Researcher: A histidine stands out at this site, in a cluster of histidines beside a hydrophobic patch. The target is a periplasmic heavy metal sensor from an unclassified Flavobacterium, possibly just one domain of it.

The target sequence is MLFHLSNGPKDFRGPRKEPKEIIIEKLHFDSKQIAQYEALIATHRNTINTLDSTIKKLKRELYATLIENETPTNKTDSLFQAITEKQMAIEKVHFNHFLDIKKICKEEQLADYENLTAELAKIFSNKPPKK

The starting binder, a 71-residue minibinder, is NGGFTEEELREIFDEAQRLHDEAVENGDDELFEEMMDLVRRAARQASPYQFWLLIMLGIAFAADYRERRRQ

Structure prediction before any mutation:
């Protein structure tokens, strides 16, 4: 019988780590930095979820106009603009989250931060879906 | 409803971890790319916050794989 008993085998579904735990480990955050990072995560999660809910609401309003006899162009143009602004806000919040993580880092941790973020452009390389 | 349930997301994280551990253990670049492809495919179906979580997982594993290959 093999045990890997730190945090894993009691789960019965095998070991798992949340992305934040891996980031903390890779950046070697101390307890103060962990608290700062967890606060950033909570703010990021809440902001993204609010923006996502708003976009869904705006899309429902947009597509509800299709039952009208004539397209209410002023209303639909306003909805297109609002949806676009919220999508851009999501992108900015994600990007700023990485900047905020950098601000937590001490100078001796910046090499580890740079190793992590060097992978960002690579992960967005586009591959076709598997057949 | 878009995105994953909490359990589905956990299963994706667990599978990505398993592939990463095996790729590192064997120095297997093909398994590493399989792990990255899993993350990319999941990210395309994810809600906006789940997308960010998957991107963070992928860059963390990629950085770890490259570091261990240099040892």
């Amino acid at each position: 019988m093999l045990f890997h008993l730190s945090n894993g085998p009691k789960d019965f579904r095998g070991p798992r780590k949340e992305p934040k735990e891996i980031i903390i480990e890779k950046l070697h955050f101390d307890s103060k930095q962990i608290a700062q990072y967890e606060a950033l995560i909570a703010t990021h999660r809440n902001t993204i979820n609010t923006l996502d809910s708003t976009i869904k609401k705006l899309k429902r309003e947009l597509y509800a106009t299709l039952i009208e006899n004539e397209t209410p162009t002023n209303k639909t143009d306003s909805l297109f603009q609002a949806i676009t602004e919220k999508q851009m806000a999501i992108e900015k919040v994600h990007f700023n989250h990485f900047l905020d993580i950098k601000k937590i880092c001490k100078e001796e941790q910046l090499a580890d931060y740079e190793n992590l973020t060097a992978e960002l452009a690579k992960i967005f390389s586009n591959k076709p879906p598997k057949k | 409803n878009g995105g994953f349930t909490e359990e589905e997301l956990r299963e994706i994280f667990d599978e990505a971890q398993r592939l990463h551990d095996e790729a590192v253990e064997n120095g297997d670049d093909e398994l590493f790319e399989e792990m990255m492809d899993l993350v990319r495919r999941a990210a395309r179906q994810a809600s906006p916050y789940q997308f960010w979580l998957l991107i963070m997982l992928g860059i963390a594993f990629a950085a770890d794989y490259r570091e261990r290959r240099r040892q």

How do they fit together?

Modeller: All structures and binding effects here come from prediction, not measurement. The binder's third helix makes most of the contact. Its W52 lies against target H44, H94 and H97, its I55, M56 and I59 meet hydrophobic side chains, and its D64 and E67 form salt bridges with target K26.

Researcher: The first step changes E to K at position 7 and R to K at 44. Would that variant bind better or worse?

Modeller: Neither, predicted binding is about the same. These binder positions make no lasting contact with the target before or after. The starting binder remains the working design.

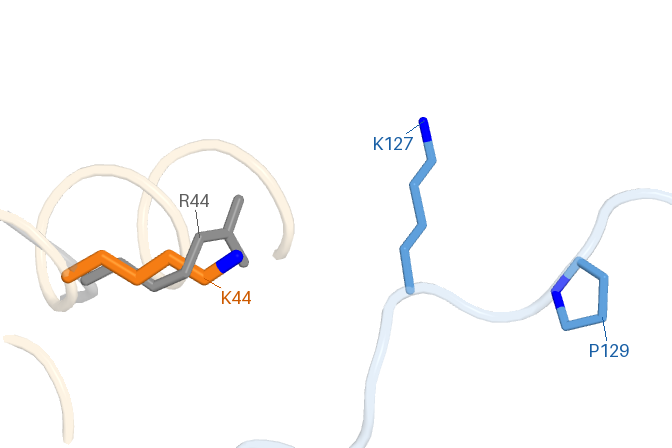
R to K at position 44 near target K127 and P129, with the old side chain gray, the new one orange and target residues blue. These views use one predicted model apiece and draw its polar contacts as dashes; the discussion ignores those that don't recur across predictions.

Researcher: Is binding lost with W to Y at position 52 and A to T at 63?

Modeller: No, the prediction is a gain. Tyrosine keeps target H44 and H97, gives up H94 and adds a hydrogen bond to H97. Threonine rests on target L116, as alanine does. A polar ring plausibly suits the histidines, but the two changes share the credit. Both enter the working design.

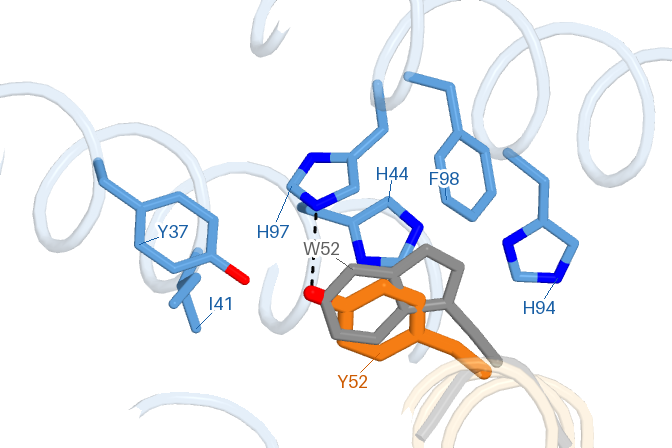
W to Y at position 52, with target H44, H94 and H97.

Researcher: What's the outcome of D to Q at position 37 and Q to L at 71?

Modeller: No meaningful shift in predicted binding. Binder D37 only grazes target K130, and glutamine loses that touch, while position 71 has no steady partner either way. Neither is kept.

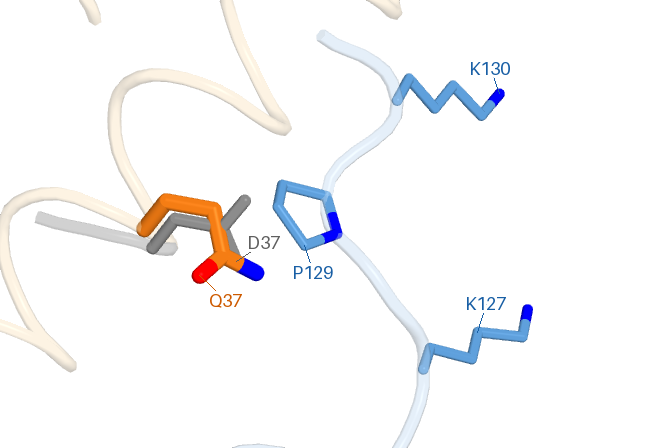
D to Q at position 37, with target K127, P129 and K130.

Researcher: What is the net effect of F to M at position 13, D to Q at 37, P to L at 48 and Y to H at 52?

Modeller: A large predicted loss, with no reliable placement of the binder, so the set is dropped. In the working design, F13 rests on target P19 and Y52 bonds to H97. Binder P48, at the start of the third helix, sits against target D52 and I90 and makes a backbone hydrogen bond to H94. Any of those could matter, while the change at 37 is already tolerated elsewhere.

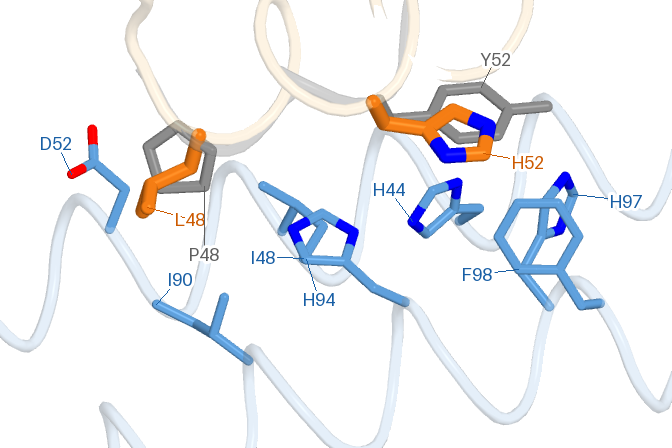
Y to H at position 52 and P to L at 48, with target D52, I90, H94 and H97.

Researcher: Would R to F at position 40 be a better or worse one to order?

Modeller: Worse, modelled binding drops. Arginine, on the binder's second helix, hydrogen bonds to the backbone of target K122 and I123, despite the like charge of K127 nearby. Phenylalanine only leans on I123. I infer that a ring suits this spot less than a flexible, charged chain. Arginine stays.

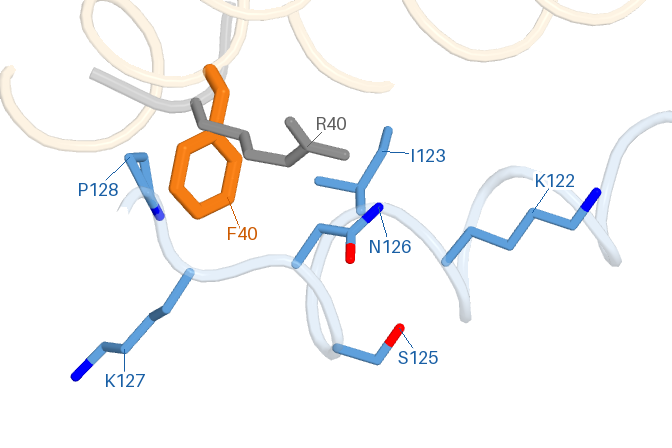
R to F at position 40, with target K122, I123 and K127.

Researcher: Is binding lost with D to N at position 14, D to E at 21, P to I at 48 and R to L at 66?

Modeller: Yes, predicted binding falls steeply, and no trustworthy complex emerges. The set removes the charges behind the salt bridges from binder D14 to target R16 and from binder R66 to target E119. It also replaces P48 again. Proline may shape the start of the helix, but it never changes alone, so that is only a suspicion. The working design stands.

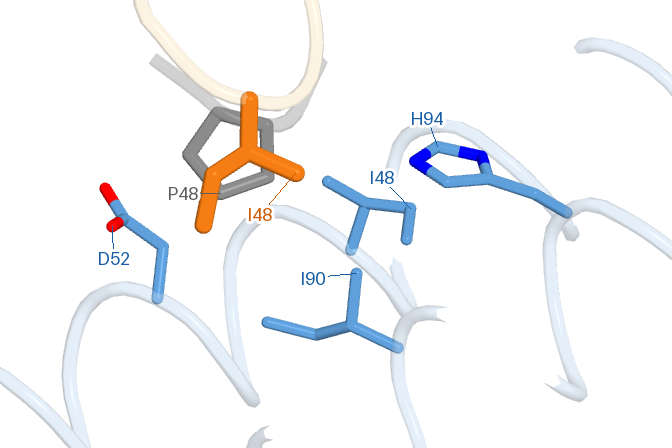
P to I at position 48, with target I48, D52, I90 and H94.

Researcher: What comes of D to E at position 21 and R to K at 40?

Modeller: No real shift in computed binding. Position 21 stays clear of the target. Lysine lies against target I123 without arginine's backbone hydrogen bonds, so those seem dispensable. What it shares with arginine, and phenylalanine lacks, is a flexible, positive chain. Neither change is carried forward.

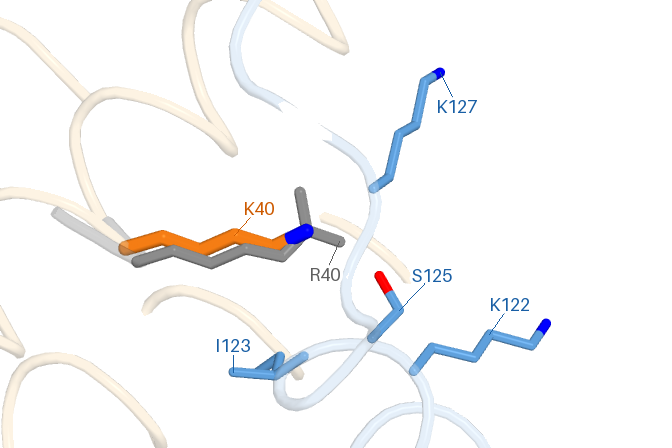
R to K at position 40, with target K122, I123 and K127.

Researcher: What is the net effect of Y to E at position 49, F to Y at 51, A to E at 60 and R to Y at 68?

Modeller: A net loss in predicted binding. Binder E49 trades ring packing on target R45 for a salt bridge, Y51 keeps target H94 and F124, and Y68 finds no partner. Binder E60 puts a charge against target I22, which may be costly. The whole binder also shifts, taking F13 and L57 off target P19, so blame is hard to assign. None is kept.

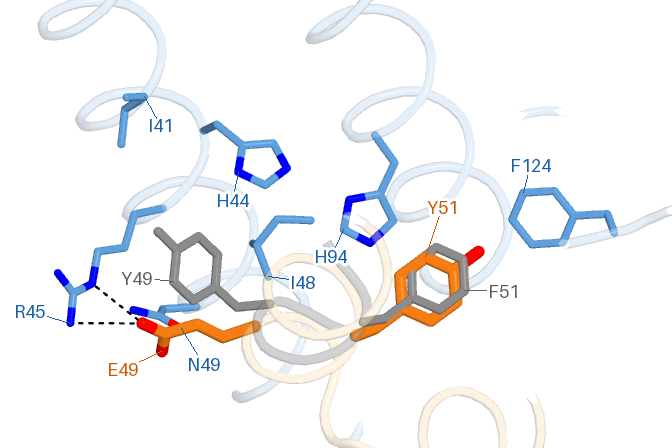
Y to E at position 49 and F to Y at 51, with target R45, H94 and F124.

Researcher: Does M to I at position 36 bind better or worse?

Modeller: Neither, it's modelled as about the same. Methionine reaches target I123 and the shorter isoleucine doesn't. That contact appears expendable, perhaps because binder I55 and I59 also cover I123. Methionine stays.

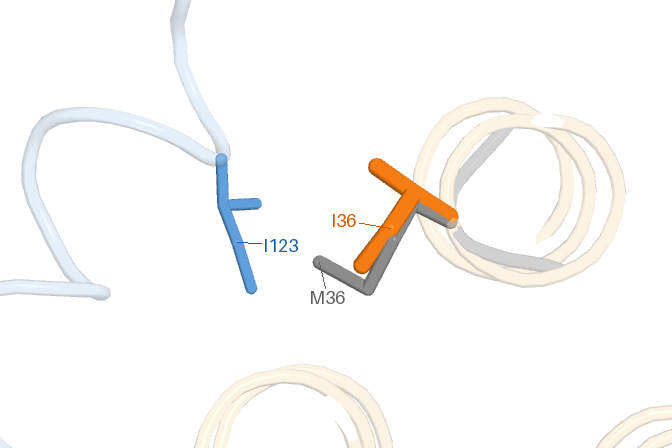
M to I at position 36, with target I123.

Researcher: Is binding lost with Y to N at position 52 and I to M at 59?

Modeller: No, it's predicted to hold. Asparagine keeps target H44 but loses H97 and the hydrogen bond. Methionine leaves target E119 and I123, keeps L120 and reaches F98, L116 and T117, while binder I55 gains F98, L120 and F124. Fuller hydrophobic packing may offset the lost ring, or both changes may be neutral. The working design is unchanged.

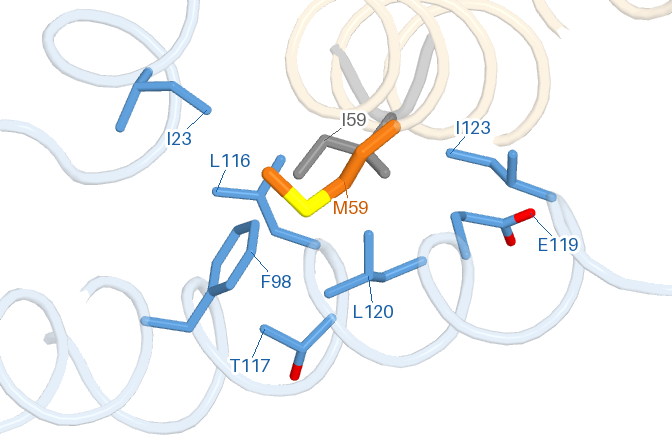
I to M at position 59, with target F98, L116, T117 and L120.

Researcher: What's the outcome of Y to W at position 52 and A to L at 62?

Modeller: A large reduction in predicted binding, so both are discarded. Tryptophan regains target H94 but loses the hydrogen bond to H97. Leucine sits against target E119, as alanine does, while binder I59 loses E119, L57 loses P19 and F61 loses I22. Since the starting binder accommodates tryptophan, I suspect leucine crowds this end of the helix, though the step doesn't isolate it.

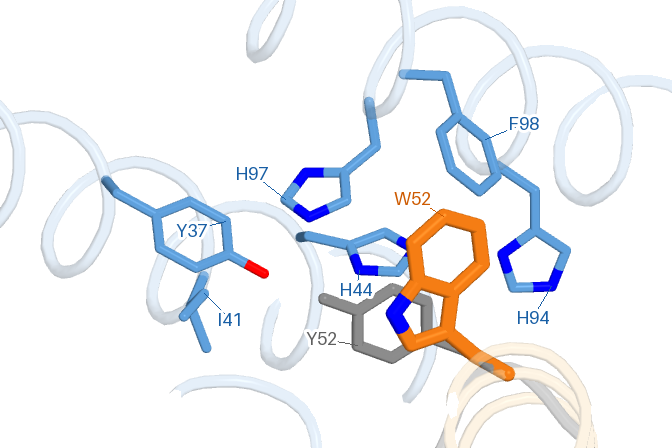
Y to W at position 52, with target H44, H94 and H97.

Researcher: What is the net effect of S to E at position 47, L to F at 53, I to L at 55 and A to G at 62?

Modeller: A computed net loss. Binder E47 forms a salt bridge with target K56 but sits near the like charge of target D52. Binder F53 settles on target P19 as F13 leaves it, and L55 adds target F98, L120 and F124. Glycine nearly loses target E119 and may loosen the helix. The added packing doesn't rescue the set, and it is dropped.

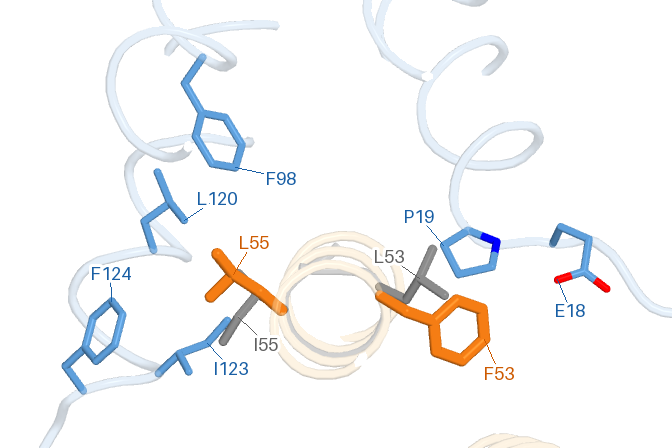
I to L at position 55 and L to F at 53, with target P19, F98, L120 and F124.

Researcher: Would D to W at position 21 with E to Q at 25 be better or worse?

Modeller: Neither, expected binding is about level. Tryptophan only brushes target F12 and G14 in a loop, and position 25 has no steady contact. Neither is adopted.

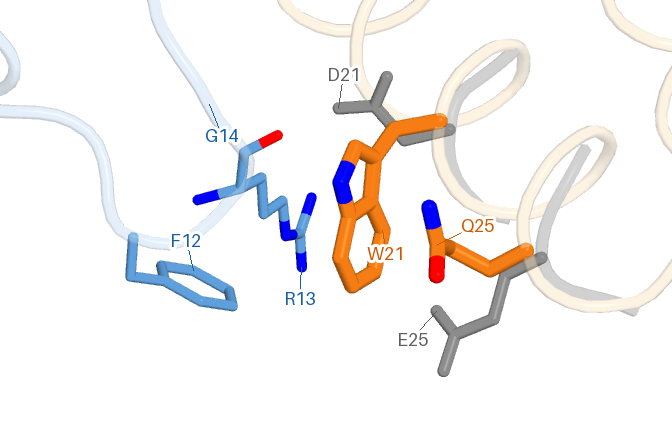
D to W at position 21 and E to Q at 25, with target F12, R13 and G14.

Researcher: Is binding lost with E to I at position 33?

Modeller: No, it's preserved in the prediction. Glutamate, on the binder's second helix, makes only slight contact with target K127, so isoleucine seems to give up little by losing it. Glutamate stays.

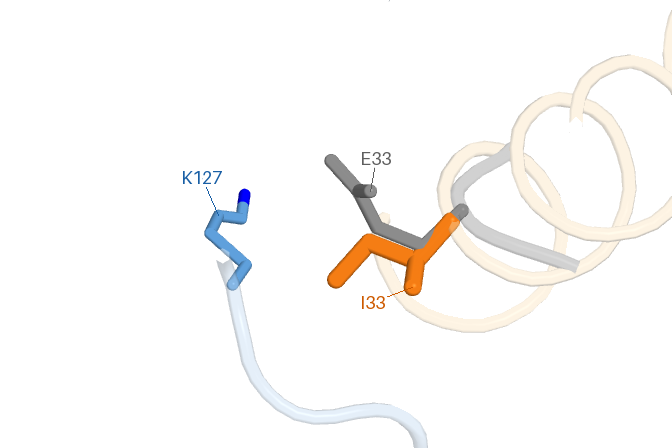
E to I at position 33, with target K127.

Researcher: What's the outcome of Y to W at position 49?

Modeller: A predicted improvement. Tyrosine lies against target R45, while tryptophan covers both R45 and H44. Its broader ring probably suits those flat side chains. Binder R10 also leaves the like charge of target R16. This change acts alone, so it earns the credit and joins the working design.

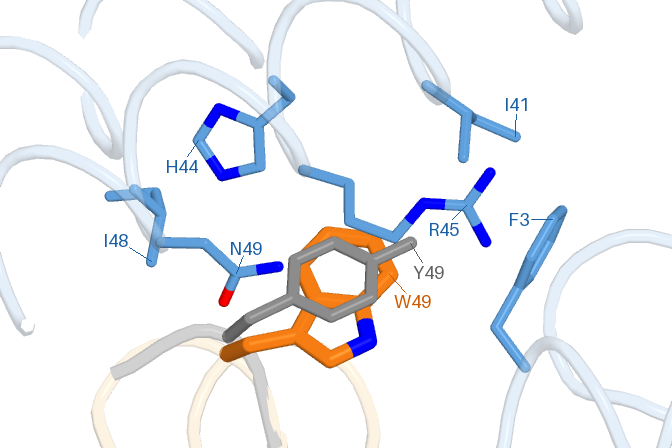
Y to W at position 49, with target H44 and R45.

Researcher: What is the net effect of A to I at position 16, D to S at 28, F to L at 61 and T to V at 63?

Modeller: A net gain in modelled binding. Binder positions 16 and 28 stay off the target, and L61 keeps target I22. Valine extends from target L116 to K26 and N115, and binder I59 gains L116. Swapping a hydroxyl for a methyl plausibly suits that patch, but no change is isolated. All four are carried forward.

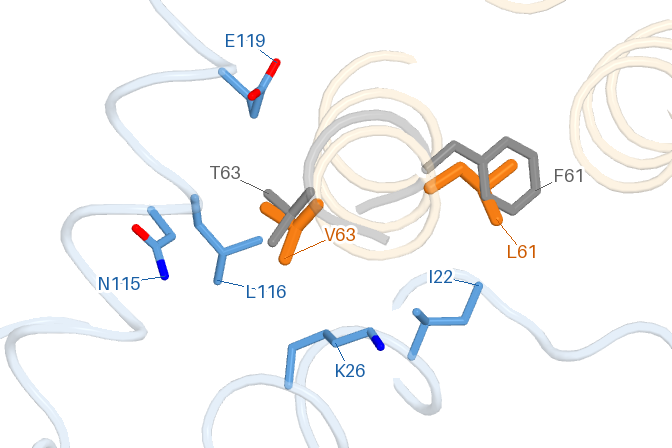
T to V at position 63 and F to L at 61, with target I22, K26, N115 and L116.

Researcher: Is it better or worse with D to E at position 14, D to N at 21, D to P at 37 and V to I at 63?

Modeller: Much worse, predicted binding drops sharply. Isoleucine keeps valine's partners, the other positions touch the target lightly at most, and binder L61 loses target I22. The contacts don't explain so large a fall. Proline within the second helix may disturb the fold. The set is dropped.

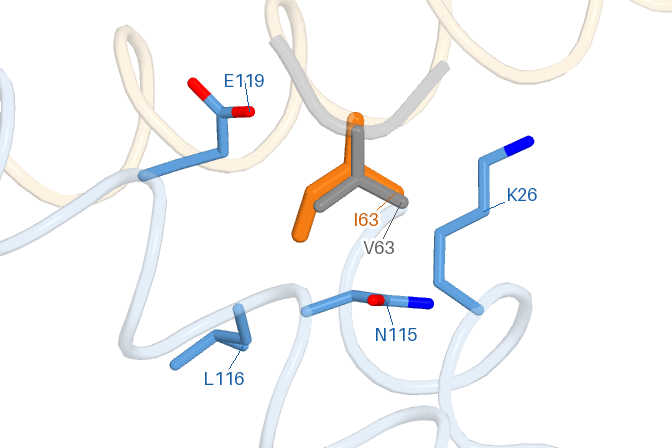
V to I at position 63, with target K26, N115 and L116.

Researcher: Which design is best overall?

Modeller: The working design, with I16, S28, W49, Y52, L61 and V63. It has a confidently modelled interface and is predicted to bind far better than the start.

Its sequence is NGGFTEEELREIFDEIQRLHDEAVENGSDELFEEMMDLVRRAARQASPWQFYLLIMLGIALAVDYRERRRQ

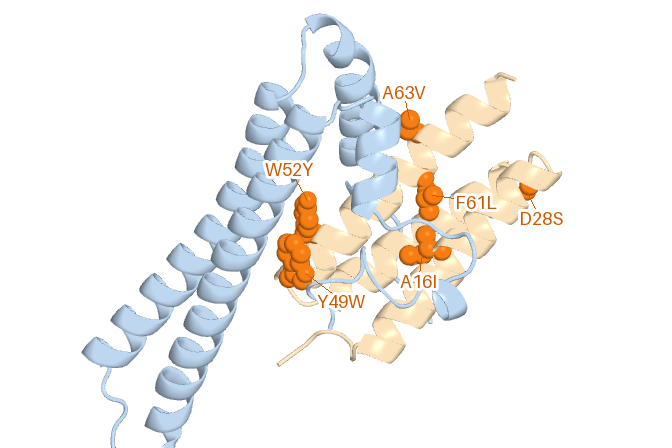
The whole final complex, with the target pale blue, the binder pale orange and side chains that differ from the start as orange spheres.

Researcher: So what does this target want from a binder?

Modeller: The predictions favor a helix with aromatic residues near its start and a hydrophobic face beyond. Tryptophan at binder position 49, against target H44 and R45, has the clearest support. Tyrosine at 52 suits H97, though asparagine is tolerated alongside methionine at 59. Binder positions 51, 55, 56 and 59 supply hydrophobic cover for target I23, F98, L116, L120, I123 and F124, with leucine at 61 on I22 and valine at 63 by L116.

Around that face, the best design keeps acids at 64 and 67 for target K26, arginine at 66 for E119, and arginine at 40, where lysine also serves but phenylalanine fares worse. The predictions lean toward keeping proline at 48 and alanine at 60 and 62, and avoiding proline at 37, though that evidence comes from combined changes. Changes confined to the fringe of the interface bring no predicted gain.